# Designing a minibinder against an AAA+ ATPase domain-containing protein

The target was an AAA+ ATPase domain-containing protein from Bilateria.

Target sequence: MPDTGLSVTGCESVHEKAPSVKALLLAGPAGVGKKMLVNAICNETGANLFNLSPANIAGKYPGKSGLQMMLHMVLKVARQLQPSVIWIDDAEKTFYKKVPKTEKQLDPKRLKKDLPKFLKSIKEEDRIVVVGTSQRPFDAEVKPFCKIYKKIVLVPRPDYAARLVQ

Starting minibinder sequence: SLLERRLSRFDPEAARFLSRFYIDTENSDVEEIVRRYREAGEEPASEEFVEFVREVFKEILGVR

The predicted pose of the binder on its target:
């Protein structure tokens, strides 16, 4: 790597040459409207929503090849239908430190190996983002979770007064 | 950064307030993330917060 004498380790270099934001986590307590926010974003941007939440894919796309084929197809369609939002509710479940006994049959960690590769396949010019939503982000293994979701938006509680007027 | 560009549409006081809800995990340790998560969960949502989130996603998805 050539040394140009310019400090390229600064924020300016990172902003100009860093990968685009490909994944974002919306984190907040249960009932704060994280799902409603995702839907509102899709409506505002015209984005097509692809639901890859653990509950939505549980028991579907059997085997390693079935899951990989599904992810391949999702990416192909998401590119065709840009802008696209790929939504993973309960995002911490993909990276559970310890899978609860009641959830083992759902295989909640089935995307753990393939999700990093999926994100890497999203090109800079693709208008595609993975949006995770989580009410229990600290149930996840910190390092792999934050490696995927490098940017987190903290969702405050709904305005109680505004809800009463509805 | 993405944060700086989206916050530039707000006055400086609003920008400082809204920055409380955005975490870059590469620049924060776990204890700080936990603290900010708890503090943000106690705040009521605002129209500025919704607009901020809208602007972040417009930038990411290349929508104007």
């Amino acid at each position: 790597m050539p040394d140009t004498g310019l400090s390229v380790t600064g924020c300016e270099s990172v902003h100009e040459k860093a990968p685009s934001v490909k994944a974002l986590l919306l984190a907040g307590p249960a009932g704060v409207g994280k799902k409603m926010l995702v839907n509102a974003i899709c409506n505002e941007t015209g984005a097509n929503l692809f639901n890859l939440s653990p509950a939505n894919i549980a028991g579907k796309y059997p085997g390693k090849s079935g899951l990989q084929m599904m992810l391949h197809m999702v990416l192909k369609v998401a590119r065709q239908l840009q802008p696209s939002v790929i939504w993973i509710d309960d995002a911490e479940k993909t990276f559970y430190k310890k899978v609860p006994k009641t959830e083992k049959q759902l295989d909640p960690k089935r995307l753990k190996k393939d999700l990093p590769k999926f994100l890497k396949s999203i090109k800079e010019e693709d208008r595609i983002v993975v949006v995770g939503t989580s009410q229990r982000p600290f149930d996840a293994e910190v390092k792999p979770f934050c490696k995927i979701y490098k940017k987190i938006v903290l969702v405050p509680r709904p305005d109680y007064a505004a809800r009463l007027v509805q | 950064s993405l944060l700086e560009r989206r916050l530039s549409r707000f006055d400086p006081e609003a920008a400082r307030f809204l920055s409380r809800f955005y975490i870059d995990t590469e620049n924060s340790d776990v204890e700080e993330i936990v603290r900010r998560y708890r503090e943000a969960g106690e705040e009521p949502a605002s129209e500025e917060f919704v607009e901020f989130v809208r602007e972040v996603f417009k930038e990411i998805l290349g929508v104007r």

All structures and binding effects described here were computed, not measured.

## Step 1: I23V, V30L, G41A and A45E

In the binder, Ile23 paired its backbone with target Ile152 and touched Leu154, Val30 rested on target Val142, Gly41 grazed target Pro29 and Arg157, and Ala45 hydrogen-bonded to Arg157 through the backbone. If tested, the mutant would be expected to come out ahead of the starting design, so it became the parent sequence. Val23 and Glu45 kept the old contacts, while Leu30 also reached target Phe138 and Ala41 settled against Pro29. Fuller nonpolar packing probably helped, though no mutation was isolated.

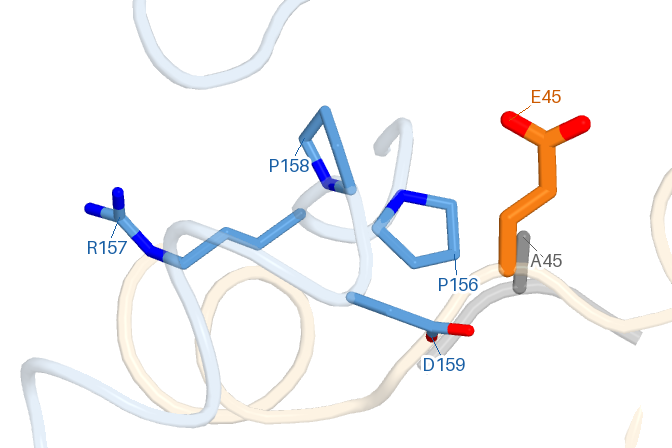
A45E beside target Pro156 to Asp159, with the old side chain gray, the new one orange and target residues blue. Here and below, any dashes link polar atoms that lie close in one sampled model; the text counts only contacts that most of the models share.

## Step 2: L2I and T25I

Binder Leu2, in helix 1, touched target Ala18. Thr25, in the loop after the binder's strand, lay against target Cys146, Lys150 and Ile152 and hydrogen-bonded to the Lys150 backbone. Carrying both mutations, the binder formed a far weaker predicted interaction than the parent sequence. No reliable pose emerged. Isoleucine lacks threonine's hydroxyl, so a lost hydrogen bond was a plausible cause.

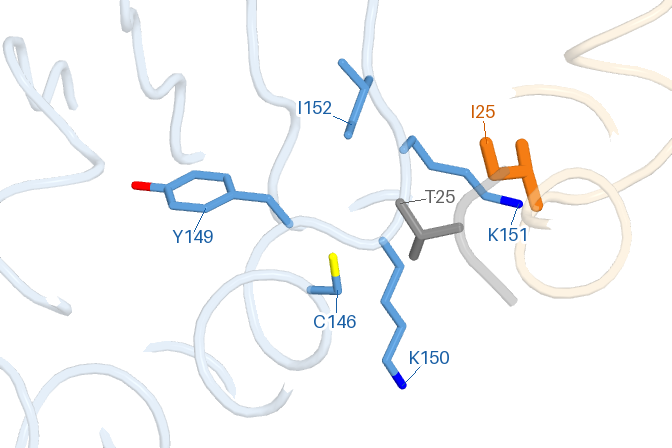
T25I laid onto the earlier pose, near target Cys146 and Tyr149 to Ile152.

## Step 3: F49G and L61R

Both positions lay in binder helix 4, where Phe49 covered target Val153 to Pro156 and Leu61 sat among target Thr45, Pro83, Ile128 and Val129. The predicted consequence was greatly weakened binding. The model could not place the binder with confidence. Stripping away a ring or pushing a charge into a largely nonpolar site could each explain that.

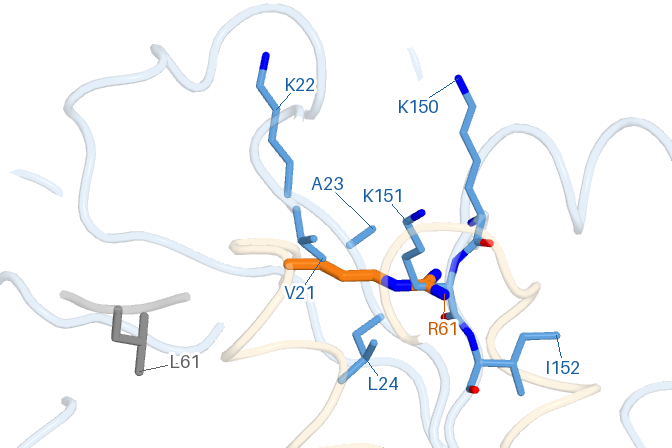
L61R laid onto the earlier pose, with target Val21 to Leu24 and Lys150 to Ile152.

## Step 4: E43I and R54I

Binder Glu43, in a loop, shared a backbone hydrogen bond with target Arg157, and Arg54 in helix 4 only brushed target Glu44. The pair was expected to strengthen the complex and was carried forward. Ile43 kept the backbone bond, and Ile54 packed against Glu44. That closer packing may have contributed.

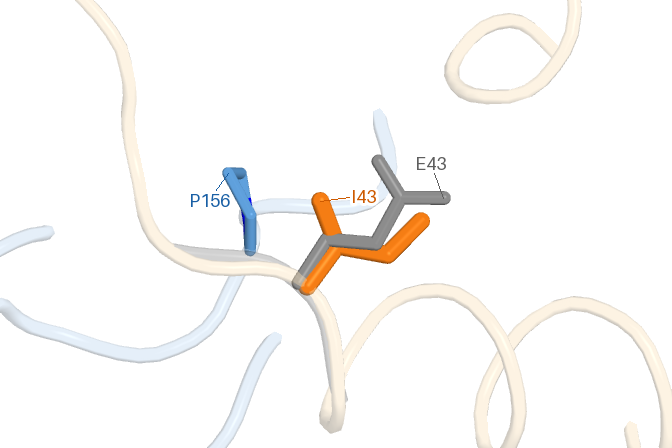
E43I beside target Pro156.

## Step 5: A40D, A41W and E59F

In binder helix 3, Ala40 touched target Leu154 and Ala41 touched target Pro29, while Glu59 in helix 4 had no steady partner. With these mutations in the binder, predicted affinity fell sharply. No dependable pose remained. The alanines probably occupied close quarters, poorly suited to a carboxylate or a bulky indole.

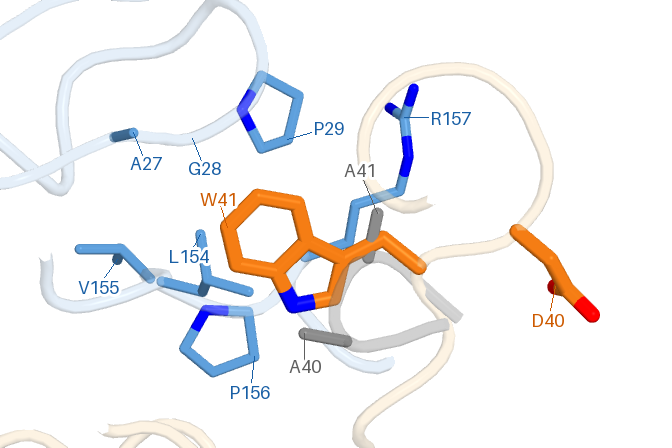
A41W and A40D near target Ala27 to Pro29 and Leu154 to Arg157.

## Step 6: L30M and F57L

Binder Leu30 contacted target Phe138 and Val142, and Phe57 reached target Leu24, Ile41, Val129 and Val131. The mutations yielded a binder predicted to grip less firmly than the parent sequence. Met30 lost Phe138, Leu57 lost Val131, and binder Leu61 slipped off target Pro83. Despite gains elsewhere, both hydrophobic patches seemed less well filled.

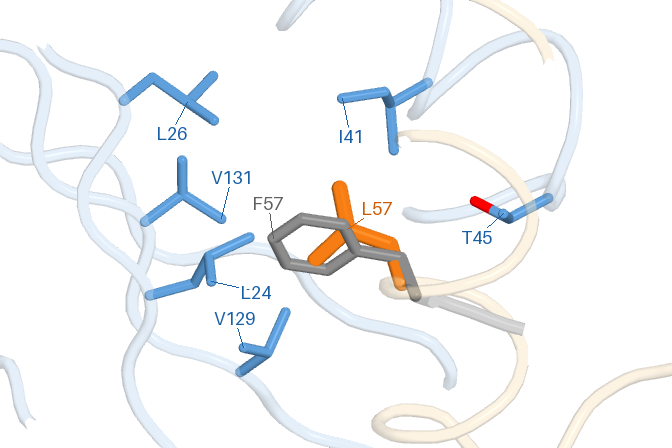
F57L among target Leu24, Leu26, Ile41, Thr45, Val129 and Val131.

## Step 7: F21H and F57H

Binder Phe21, in helix 2, lay on target Leu154 and Pro156 and made a backbone hydrogen bond to Leu154. Phe57 occupied the patch around target Leu24 and Val131. In a test, this mutant would be expected to finish far behind the parent sequence. Its placement was uncertain. Histidine retains a ring but is smaller and more polar, probably a poor match for these greasy surfaces.

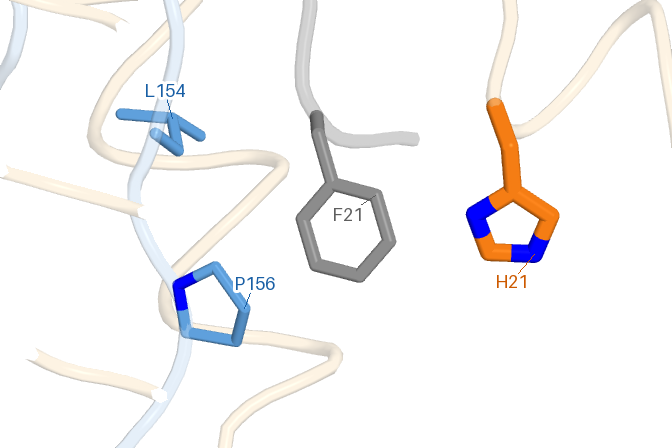
F21H laid onto the earlier pose, beside target Leu154 and Pro156.

## Step 8: F21V, V34W and G62Q

Binder Phe21 spanned target Leu154 and Pro156, Val34 in helix 3 touched target Phe138, and Gly62 in the tail skimmed target Arg127. With these mutations, the modelled interaction was weaker than that of the parent sequence. Val21 no longer reached Pro156. Trp34 added target Pro137 and Gln62 leaned on Arg127, but binder Tyr37 lost Phe138. The new contacts apparently did not repay the lost aromatic packing.

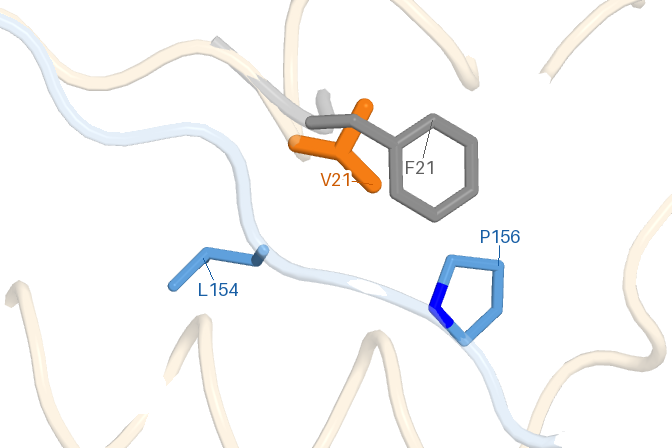
F21V beside target Leu154 and Pro156.

## Step 9: A41G and P44E

Binder Ala41 rested on target Pro29, and Pro44 in the following loop lightly touched target Pro156 and Arg157. The computed consequence was weakened binding. Gly41 gave up Pro29, while Glu44 made only glancing contacts, extending to target Asp159 and Tyr160. Losing the methyl group fitted the reading of step 1, although removing proline may also have loosened the loop.

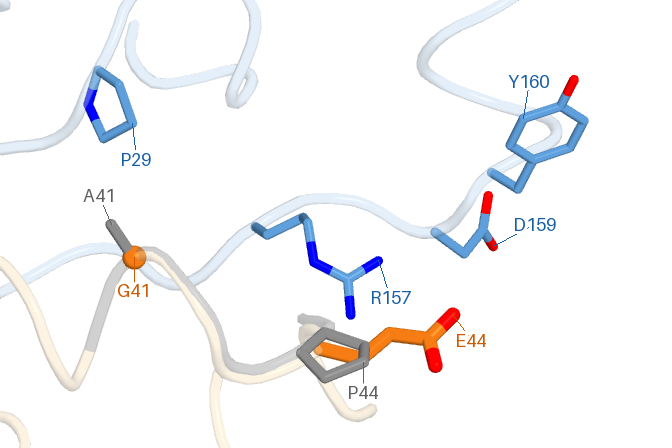
P44E and A41G near target Pro29, Arg157, Asp159 and Tyr160.

## Step 10: F17L and V56L

Binder Phe17, in helix 2, had no lasting target contact, and Val56 in helix 4 just reached target Leu24. These mutations were expected to strengthen the complex, and both entered the parent sequence. Leu17 stayed clear of the target, and Leu56 added only a faint touch on target Val153. The contacts did not explain the gain.

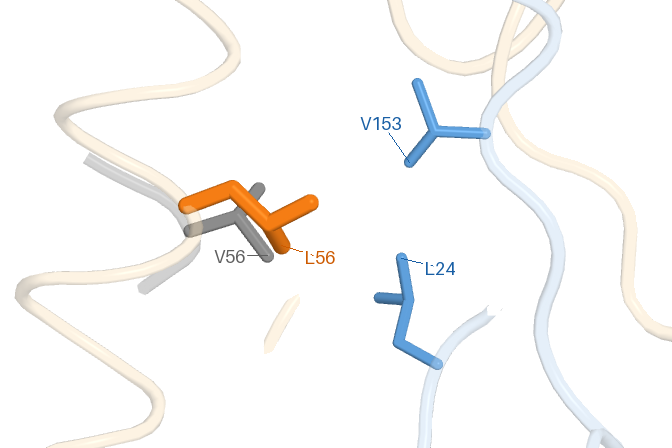
V56L near target Leu24 and Val153.

## Step 11: R36D and L56G

Binder Arg36, in helix 3, grazed target Leu154, as Leu56 did target Leu24 and Val153. When the mutations were introduced, predicted affinity dropped steeply. Asp36 still grazed Leu154, but Gly56 lost contact. Elsewhere, binder Ile43 came off target Pro156, and binder Glu45 lost a salt bridge to target Arg163. Glycine may have destabilized helix 4, with the charge reversal another possible cause.

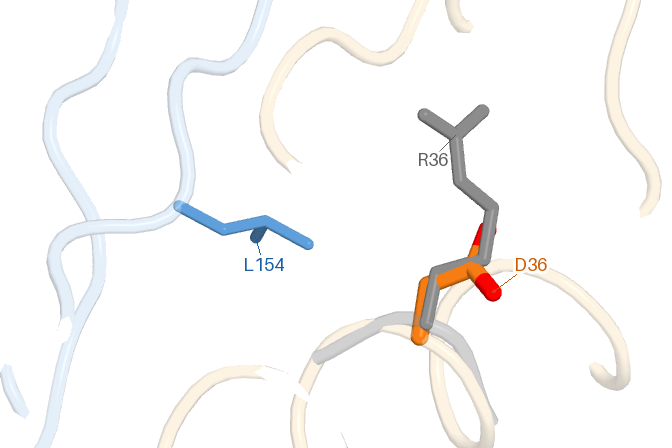
R36D beside target Leu154.

## Step 12: L3I, I43G and E45K

Binder Leu3 brushed target Val21. Ile43 and Glu45 both lay on target Pro156 and made backbone bonds to Arg157, and Glu45 also paired with target Arg163. The resulting binder was predicted to hold the target less firmly than the parent sequence. Ile3 changed little, but Gly43 and Lys45 lost those bonds, barely reaching Pro156 and target Asp159, respectively. Added flexibility and a positive charge near arginines probably loosened the loop.

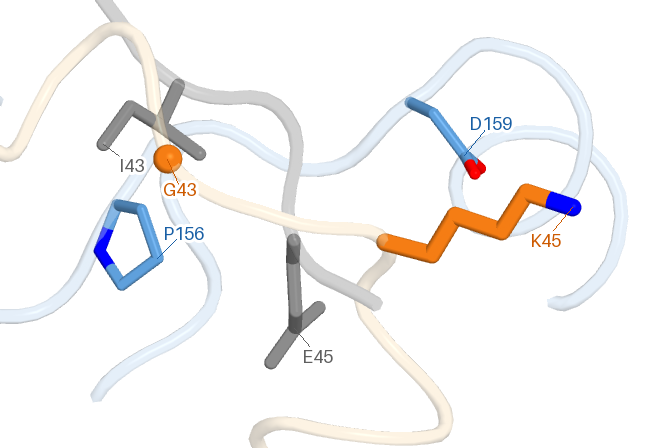
E45K and I43G near target Pro156 and Asp159, with the old binder laid onto the new pose.

## Step 13: D24A, Y37R, A41E and I60L

Binder Asp24 formed a salt bridge with target Lys151. Tyr37 packed against target Ala27, Gly28, Pro137, Phe138 and Leu154 and hydrogen-bonded to the Gly28 and Gln135 backbones. Ala41 touched target Pro29, and Ile60 touched target Val21 and Val129. If tested, the mutant would be expected to trail the parent sequence badly. No trustworthy pose was found. Losing the deeply engaged tyrosine was the likeliest cause, though it was not isolated.

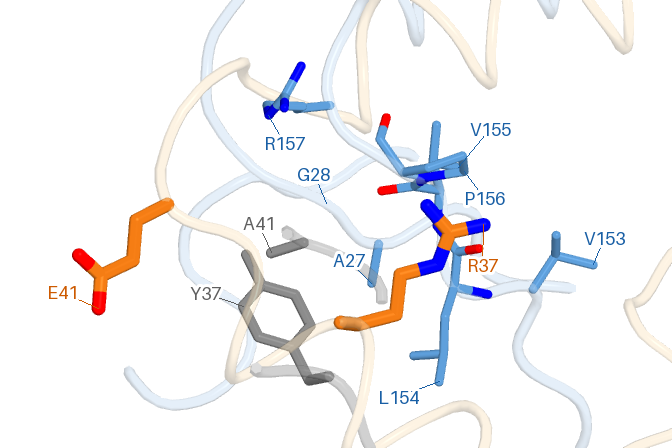
Y37R and A41E laid onto the earlier pose, near target Ala27, Gly28 and Val153 to Arg157.

## Step 14: D24T and E42R

Binder Asp24, on the strand, paired with target Lys151, while Glu42 at the end of helix 3 skimmed target Arg157. Carrying both mutations, the binder roughly matched the parent sequence in predicted binding, and neither was kept. Thr24 lost its salt bridge, as did binder Glu26 with target Lys150, while Arg42 gained a backbone bond to Arg157. Either the bridges mattered little or the changes offset each other.

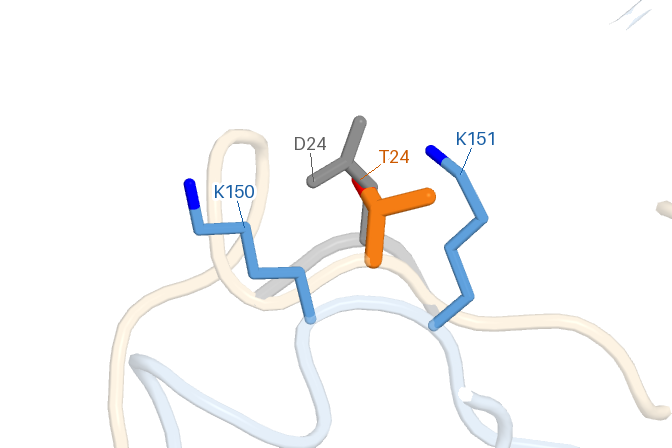
D24T beside target Lys150 and Lys151.

## Step 15: I43D and R64K

Binder Ile43 touched target Pro156 and bonded to the Arg157 backbone, while the terminal Arg64 had no stable contact. The predicted consequence was essentially preserved binding, and the parent sequence stayed. Asp43 lost the packing but kept the backbone bond, and Lys64 remained free. Together with step 12, this suggested that the backbone bond mattered more than a nonpolar side chain at position 43.

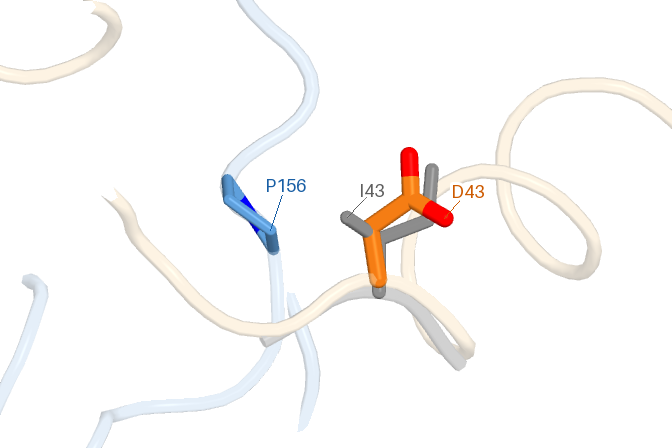
I43D beside target Pro156.

## Step 16: F21Y, R36K, A41E and E45R

Binder Phe21 covered target Leu154 and Pro156, Arg36 grazed Leu154, Ala41 met target Pro29, and Glu45 held target Pro156, Arg157 and Arg163. The set was expected to weaken the complex. Tyr21 stopped packing on Leu154, Lys36 changed little, and Glu41 kept Pro29 while adding a backbone bond to Arg157. Arg45 reached target Pro158 but lost the salt bridge, and binder Ile43 lost its hold. As in step 12, a positive residue at 45 may have unsettled the loop.

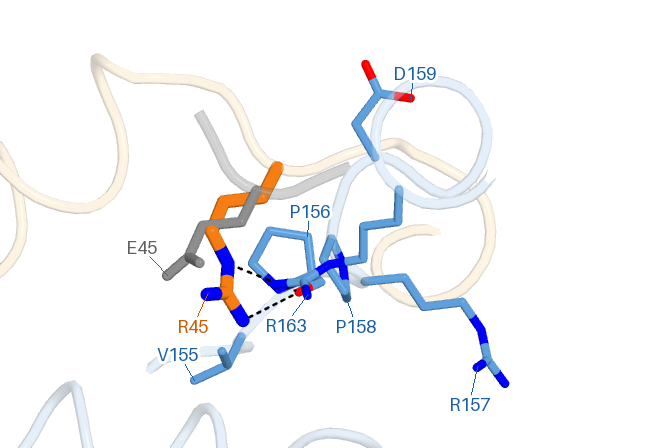
E45R near target Val155 to Asp159 and Arg163.

## Step 17: R20K, E42M and L61M

Binder Arg20 and Glu42 lightly touched target Leu154 and Arg157, respectively, and Leu61 sat against target Thr45, Pro83, Ile128 and Val129. With the mutations in place, predicted affinity rose, and all were carried forward. Lys20 and Met42 remained peripheral. Met61 traded Thr45 and Ile128 for target Ser84 and Val85, and binder Val50 gained target Leu37, while binder Ile60 lost Val129. Flexible, uncharged methionine may have fitted the site at 61 better.

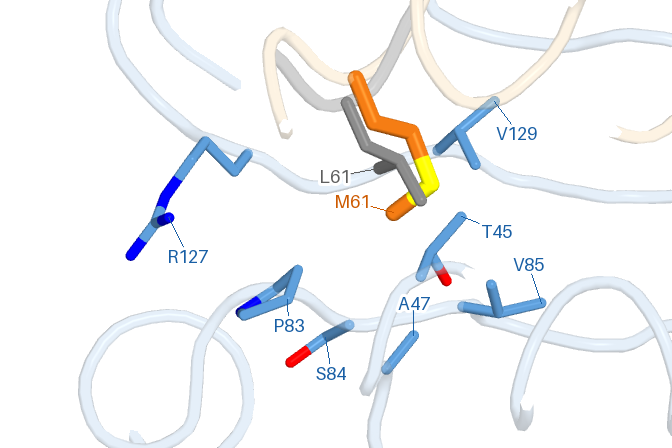
L61M among target Thr45, Ala47, Pro83 to Val85, Arg127 and Val129.

## Step 18: L2F, V23G and L56Y

Binder Leu2 touched target Pro19, Val23 paired with the target Ile152 backbone and packed on Leu154, and Leu56 brushed target Leu24 and Val153. The mutations yielded a binder predicted to grip far less firmly than the parent sequence. The model settled on no convincing pose. Glycine probably undermined the strand pairing, and either new ring could have caused crowding.

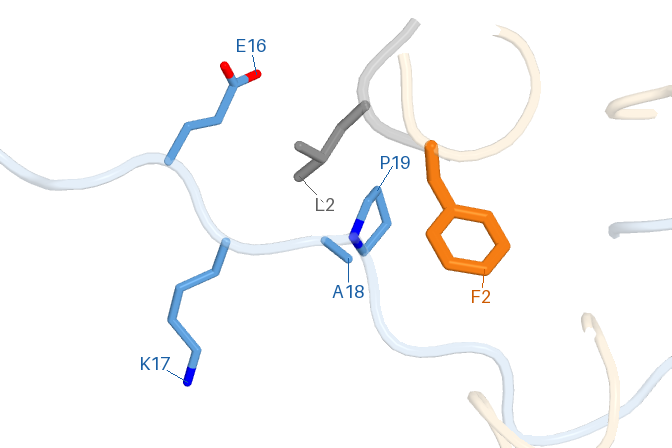
L2F laid onto the earlier pose, near target Glu16 to Pro19.

## The final design

The best design came from step 17 and combined the mutations of steps 1, 4, 10 and 17. It was predicted to bind far better than the starting design, with a confidently modelled interface.

Final sequence: SLLERRLSRFDPEAARLLSKFYVDTENSDLEEIVRRYREAAMIPESEEFVEFVIELFKEIMGVR

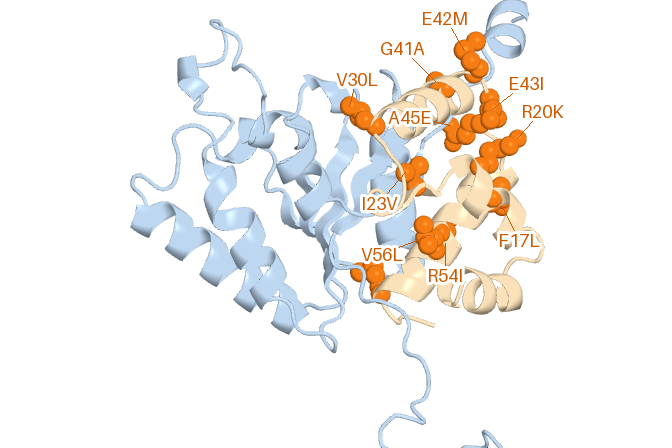
The final complex, with the target pale blue, the binder pale orange and side chains that differ from the start as orange spheres.

## What the target wants from a binder

The predictions favored backbone pairing along target Lys150 to Arg157, supplied by binder Phe21, Val23, Thr25, Ile43 and Glu45. They favored phenylalanine at 21, a branched nonpolar residue at 23, threonine at 25 and an acidic rather than basic residue at 45. Position 43 accepted aspartate, and the salt bridge from 24 appeared dispensable.

Hydrophobic packing flanked that pairing. In binder helix 3, the models favored Leu30 and Tyr37 around target Phe138, with small alanines at 40 and 41. In helix 4, they favored Phe49 over target Val153 and Pro156, Phe57 against target Leu24, Ile41, Val129 and Val131, leucine at 56, and methionine at 61 near target Pro83 and Val85.

The predictions disfavored glycine in the binder's strand, helix 4 or Arg157-binding loop, smaller or more polar replacements for the interface aromatics, bulk or charge at 40 and 41, and arginine at 61. Because every step combined mutations, each preference at a single position remained an inference.